An isoleucine, set beside a phenylalanine in a surface loop, marked this site on a carboxypeptidase-like regulatory domain-containing protein from Flavobacteriaceae.

The target sequence was: MTTGILIGLISCSKKIYSCGLEPVLNIVSIDSEILNLKRIGIADTTLASISGKIYAKSINEKDTLTDNFAFTNIWVRDLKTDSLIGTTSDSKGEFQFTMPASEYDLQVQFIGFNNLKVKNVKVGTGEIISFSAILGQGDGTTEYKWNQVEFYNNTNK

The starting 80-residue minibinder was: GVEEVEIEADGNRFVLRPGDDELELELAPIGSEGSWRSQIEAERKILEFVRKVLPASEKAQIRAASRLMRKVLEILEEAQ

Structure prediction before any mutation:
């Protein structure tokens, strides 16, 4: 009879409170990448918004897998005020958050994956920005500059 | 020995402690709604814990911490 503190010791499949700490099988690094980062509209509001979806790319046994990445941290640092604004992705890998118009450094991050950084993202008043990315397993950083990867909807006159 | 670690993530608090063969995870009283900042700190604490209890290379320890953190977050989501 187990009398521990409401927690069994061994089986994660049987109790929601127990976990194994398993040996890691694959440590290969996979670069993170931007799927899209573009301005898709302008709302009649003061705050801008960034929304989109994060995926994880990892290796399971011999196969490379790309899955929705829940619980990923997405945040921006305002280069004018040094303020941090962020959110986490939901169970479908989706996220949305708002910020004042400014210039930002954008980061997507979760432990055991290569951090994705996008420098100098210019965000205007009421702008609606679509951002989706893949984080690859690893322990480093994949960095872009906005002017190197910026994509427009050509109807933004 | 290895000390237990209190982790705060997704508006909840966990305590991880070593058992005989595997880890014990005990839920603490639920705190305020979690934030991305508290999750980042929890990730760091989980890695520190894994480094103390898992004799492996640095890269292997980071991958193990990554998998453990995701498992903790999954348990947390299911417990809600």
């Amino acid at each position: 009879m187990t009398t521990g503190i409401l927690i069994g010791l061994i089986s994660c499949s049987k109790k929601i409170y127990s976990c194994g700490l398993e040996p890691v099988l694959n440590i290969v690094s996979i670069d993170s990448e931007i799927l899209n980062l573009k301005r898709i509209g302008i709302a009649d509001t003061t705050l801008a918004s960034i929304s989109g979806k994060i995926y994880a790319k990892s290796i399971n046994e011999k196969d490379t897998l790309t899955d929705n990445f829940a619980f990923t941290n997405i945040w921006v640092r305002d280069l004018k005020t040094d303020s941090l604004i962020g959110t986490t992705s939901d169970s479908k890998g989706e996220f949305q958050f708002t910020m004042p118009a400014s210039e930002y450094d954008l980061q997507v991050q979760f432990i055991g994956f290569n951090n994705l950084k996008v420098k100098n993202v210019k965000v205007g008043t009421g702008e609606i920005i679509s951002f989706s990315a893949i984080l690859g397993q690893g322990d480093g950083t994949t960095e872009y500059k906005w002017n190197q990867v910026e994509f427009y909807n050509n109807t933004n006159k | 020995g290895v000390e237990e670690v209190e982790i705060e993530a997704d508006g909840n608090r966990f305590v991880l402690r070593p058992g005989d063969d595997e880890l014990e995870l005990e839920l603490a009283p639920i705190g305020s709604e979690g934030s991305w900042r508290s999750q980042i700190e929890a990730e760091r604490k989980i890695l520190e814990f894994v480094r103390k209890v898992l004799p492996a290379s640095e890269k292997a320890q980071i991958r193990a911490a990554s998998r453990l953190m995701r498992k903790v977050l999954e348990i947390l989501e299911e417990a809600q």

The binder's two helices met over that isoleucine, target I111, while its third strand paired with the backbone of target Y17 and C19. Below, residues not labelled as the target's are the binder's, and the parent is the best design at the time. All structures and binding outcomes were computed estimates, and none was measured.

Trial 1 changed D to E at position 10 and E to P at position 58, where neither residue steadily touched the target. The variant was predicted to bind about as well as the parent. E10 only grazed target F71 and T88 and P58 made no lasting contact, so little was added, and neither was kept.

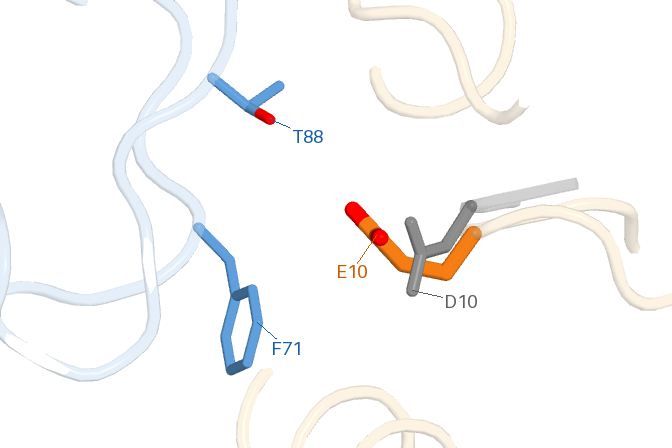
D to E at position 10, with the old side chain gray, the new one orange and target F71 and T88 blue. Throughout, dashed lines are the polar contacts of just the one model drawn; the discussion ignores those that don't recur across predictions.

Trial 2 changed L to V at position 47, which lay against target I111, and A to L at position 60, which grazed target V24 and I27. Predicted binding was weaker than the parent's. V47 kept its partner and L60 pressed more fully on its own, so these contacts did not explain the loss.

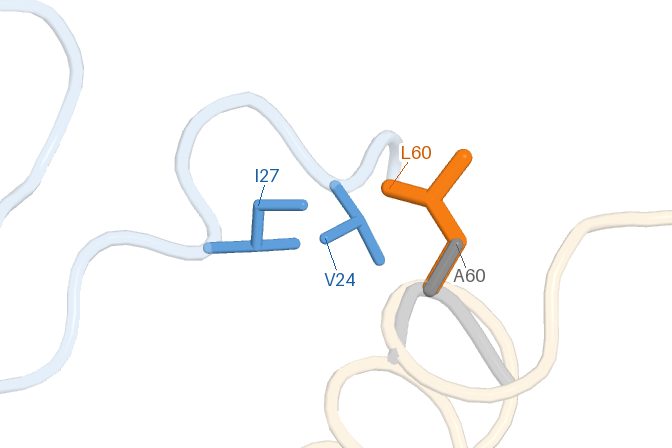
A to L at position 60, beside target V24 and I27.

Trial 3 changed L to E at position 73 and E to L at position 74, in the second helix. L73 had covered target F71 and F110, while E74 skimmed the former. The mutations weakened the modelled interaction. E73 lost target F110, suggesting that a carboxylate suited this aromatic patch poorly.

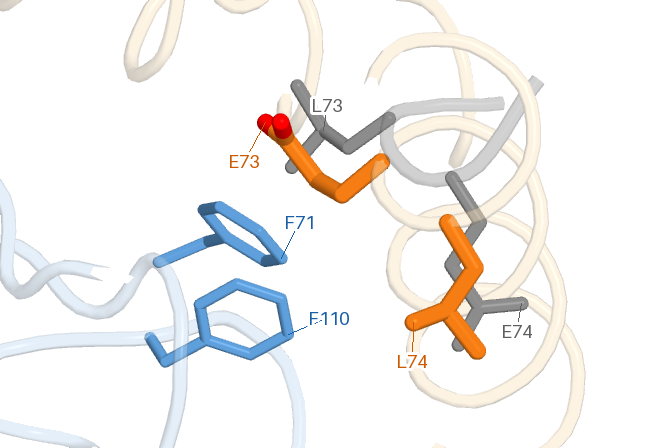
L to E at position 73 and E to L at position 74, with target F71 and F110.

Trial 4 changed E to L at position 43 and S to Y at position 66. Both old residues hydrogen-bonded to the backbone of target I111, and E43 also to target N73 and Q109. The pair conferred greatly diminished predicted binding. The variant could not be placed reliably; lost hydrogen bonds and crowding by tyrosine were both plausible causes.

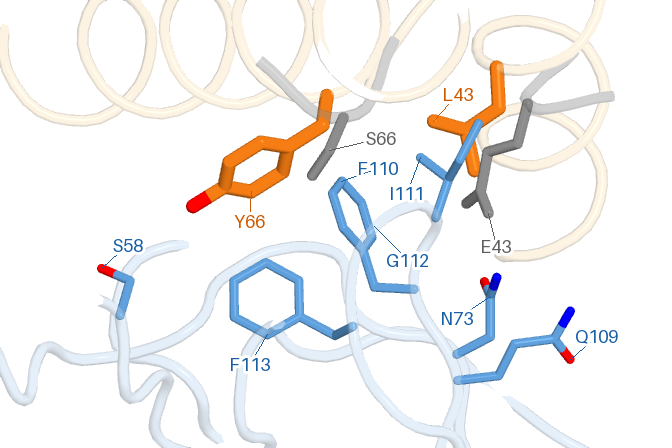
E to L at position 43 and S to Y at position 66, with target N73, Q109 and I111.

Trial 5 changed A to L at position 64, lightly touching target L21, E22 and V24, and K to V at position 71, resting on target C19. This was expected to leave the binder far less able to bind. L64 met target L21, V71 lost contact, and the binder shifted, drawing R63 off target G112 and Q137. Leucine may have needed more room than was available, though either mutation could have been responsible.

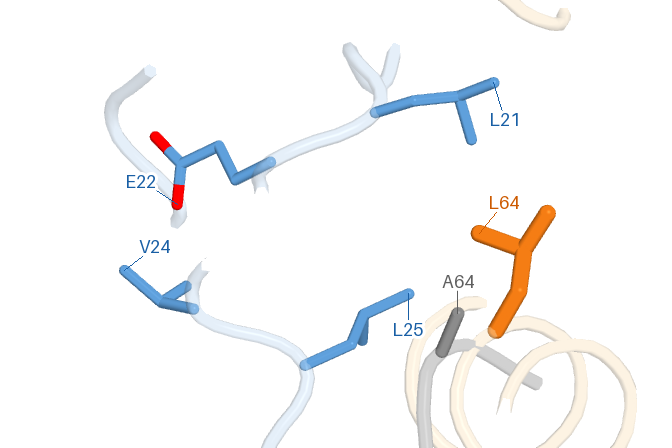
A to L at position 64, with target L21, E22 and V24.

Trial 6 changed E to V at position 22, which skimmed target C19 and G20, and W to N at position 36, in the first helix, which spread over target W75 and L84 through T87. The variant was modelled as a compromised binder. N36 gained hydrogen bonds to target N73 and T87 but left target W75, L84 and I85, while V22 remained marginal. Polar bonds apparently did not replace a broad ring.

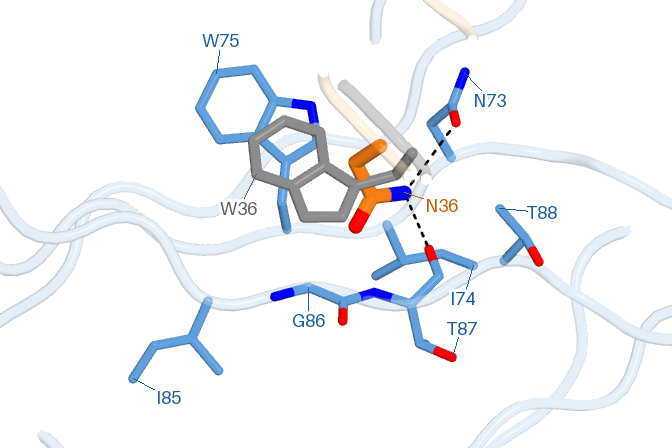
W to N at position 36, with target N73, W75 and T87.

Trial 7 changed E to R at position 43, within the hydrogen-bond network, and M to I at position 69, over target F110 and I111. Computed binding was far weaker than the parent's. I69 kept both partners, whereas R43 gave up target N73, Q109 and I111 for a bond to the backbone of target F71. Arginine, long and only a donor, probably could not fit the network.

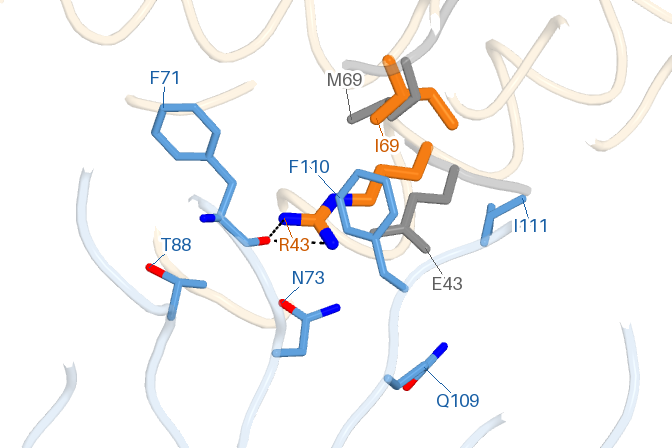
E to R at position 43 and M to I at position 69, with target F71, Q109, F110 and I111.

Trial 8 changed W to T at position 36, on the patch around target W75, and I to N at position 62, just reaching target G112 and D139. The mutations made the predicted interaction much weaker. No dependable binding arrangement emerged, so loss of the ring could only be suspected as a cause.

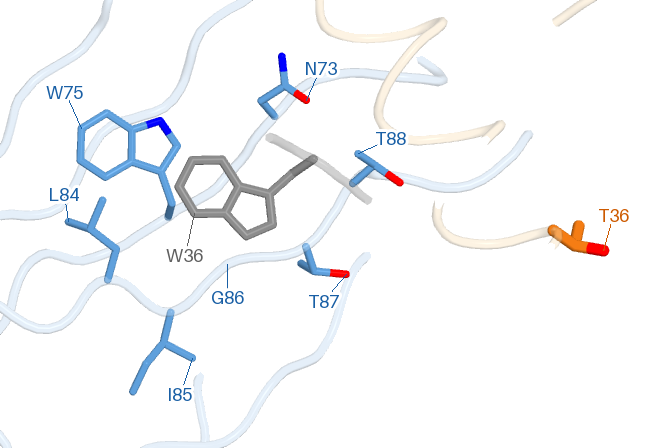
W to T at position 36, overlaid on the parent's pose, with target W75, L84 and T87.

Trial 9 changed E to L at position 4, in the first strand, and D to Y at position 21, in the third; neither had steady target contact. The pair conferred greatly improved predicted binding, and the variant became the parent. L4 lay against target S18, while Y21 stayed clear. The binder shifted so that its first strand replaced the third along the target, with E3 and V5 bonding backbone to backbone to target L21 and C19. The gain probably came from this new pairing, which either mutation might have promoted.

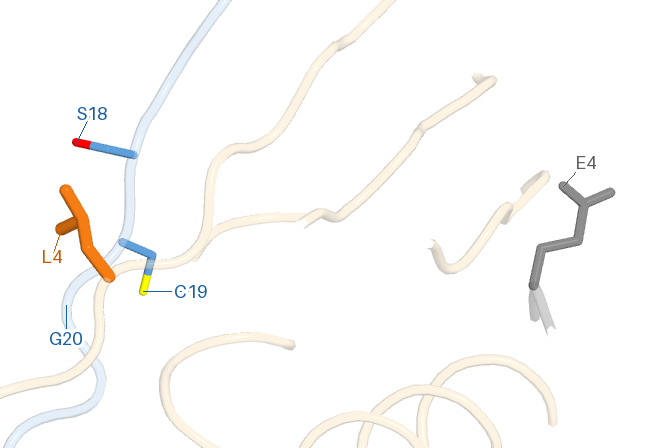
E to L at position 4, with the old binder overlaid on the new pose beside target S18, C19 and G20.

Trial 10 changed A to K at position 65, grazing target I111, and E to A at position 77, against target F71. The binder was expected to be about as able to bind, and the parent stood. K65 leaned on target I111 and A77 still met target F71, suggesting that the latter contact needed no charge.

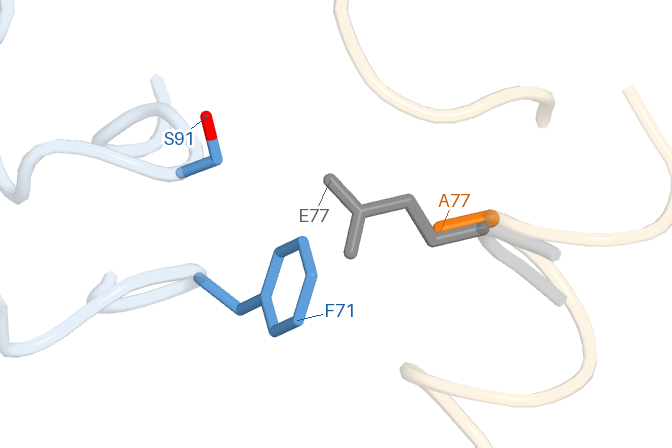
E to A at position 77, with target F71 and S91.

Trial 11 changed I to F at position 7, paired with target Y17, and W to F at position 36, on the target W75 patch. The variant behaved in prediction much like the parent and was not kept. F7 preserved the backbone pairing and F36 covered the patch, so a smaller aromatic ring seemed sufficient.

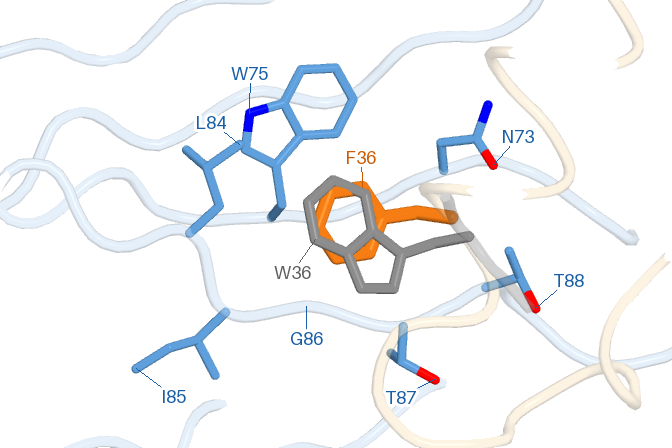
W to F at position 36, with target W75, L84 and I85.

Trial 12 changed P to E at position 18, which lacked steady contact, and E to Q at position 43, then bonded to target Q109 and the backbone of target I111. Predicted binding was stronger, and both mutations were carried forward. Q43 retained both bonds, while E18 remained outside the interface. A neutral amide may have been easier to bury than a carboxylate, but removing proline from the second strand could also have helped.

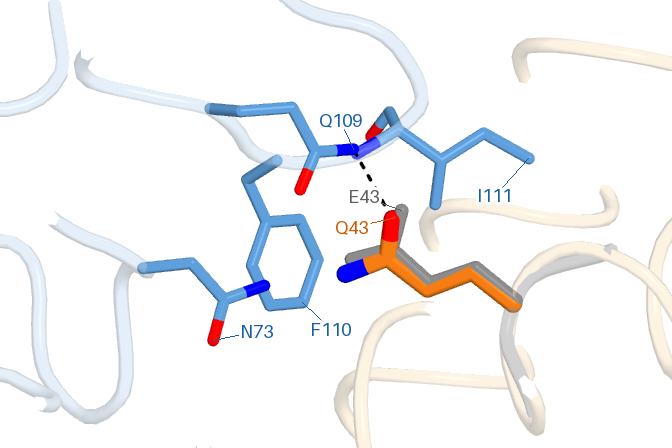
E to Q at position 43, with target Q109 and I111.

Trial 13 changed W to F at position 36, still over target W75, and E to D at position 77, on target F71. The modelled interaction was neither clearly stronger nor weaker, and the parent stood. Both residues kept their partners, again suggesting that phenylalanine could stand in for tryptophan.

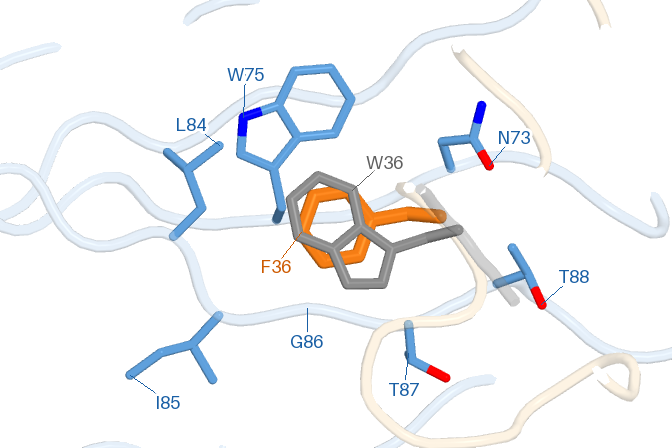
W to F at position 36, with target N73, W75 and T87.

Trial 14 changed W to P at position 36, on the same patch, and K to E at position 59, which touched target I27 and formed a salt bridge with target D139. The pair conferred diminished predicted binding. P36 reached only target G86 and T87, and E59 brought a like charge near target D139. Lost coverage and repulsion may both have contributed.

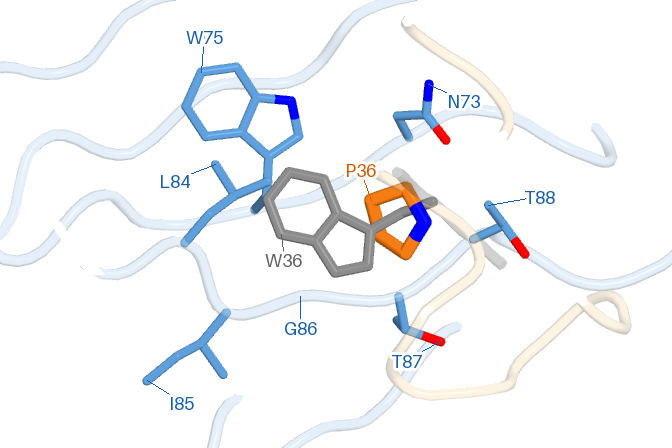
W to P at position 36, with target W75, G86 and T87.

Trial 15 changed V to I at position 2, against target G20 and E22, and E to R at position 6, against target I16. The variant was expected to bind about equally well and was not kept. I2 retained target E22 and R6 retained target I16, a contact that appeared indifferent to charge.

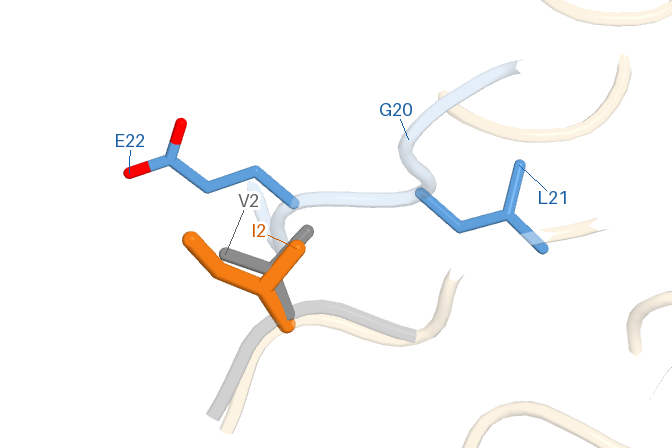
V to I at position 2, with target G20, L21 and E22.

Trial 16 changed L to M at position 47, on target I111, and M to N at position 69, on target F110. The variant was modelled as roughly equivalent to the parent, which remained. Both new residues lay against target I111, suggesting some latitude in the side chains around it.

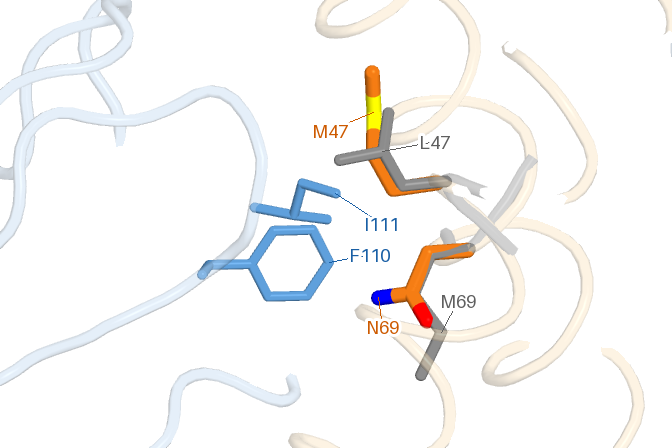
M to N at position 69 and L to M at position 47, with target F110 and I111.

Trial 17 changed Q to V at position 43, bonded to target Q109 and I111, and R to H at position 67, which touched target C19 and bonded to the backbone of target G20. Predicted binding was weaker than the parent's. V43 still touched target I111, but H67 hardly reached its neighbours, and the hydrogen bonds lost at both positions were the likely cost.

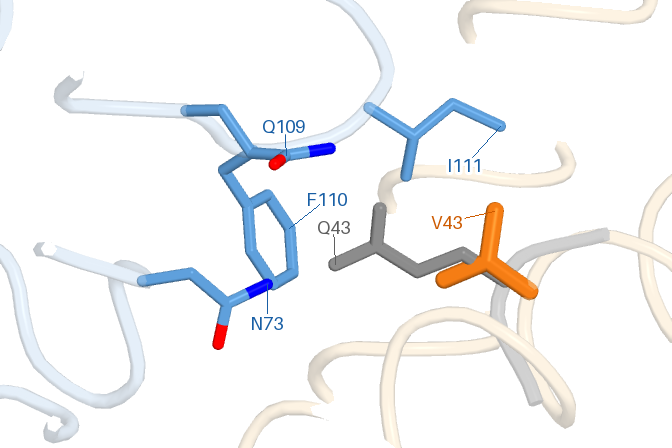
Q to V at position 43, with target Q109 and I111.

The best design came from trial 12 and carried E to L at position 4, P to E at position 18, D to Y at position 21 and E to Q at position 43. It was predicted to bind far better than the start, through a confidently modelled interface.

Its sequence was: GVELVEIEADGNRFVLREGDYELELELAPIGSEGSWRSQIEAQRKILEFVRKVLPASEKAQIRAASRLMRKVLEILEEAQ

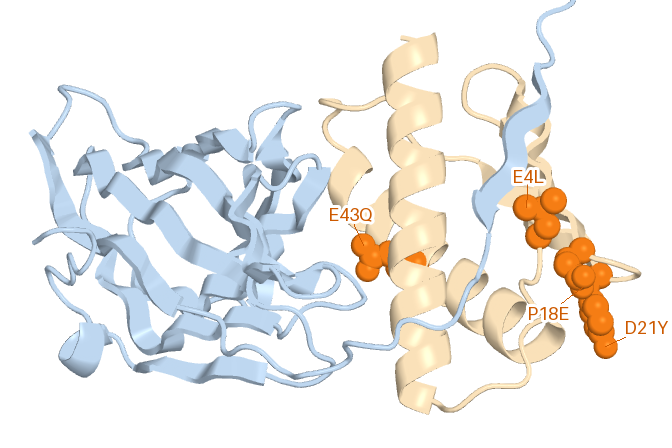
The final complex, with the target pale blue, the binder pale orange and the mutated side chains as orange spheres.

The predictions favored a first strand whose positions 3, 5, 7 and 9 paired with the backbone of target L21, C19, Y17 and K15, an arrangement that arrived with L4 and Y21 together. On the helices they favored an aromatic ring at position 36, glutamine or else glutamate at 43 for hydrogen bonding to target Q109 and I111, and leucine at 73 over target F71 and F110. The best design also kept small residues at 60, 64 and 66, lysine at 59 opposite target D139, and arginine at 67.

Because mutations came in pairs, each preference remained an inference. With that caution, the predictions argued against small nonaromatic residues at position 36, aliphatic residues or arginine at 43, acids at 59 or 73, and added bulk where the second helix lay close to the target.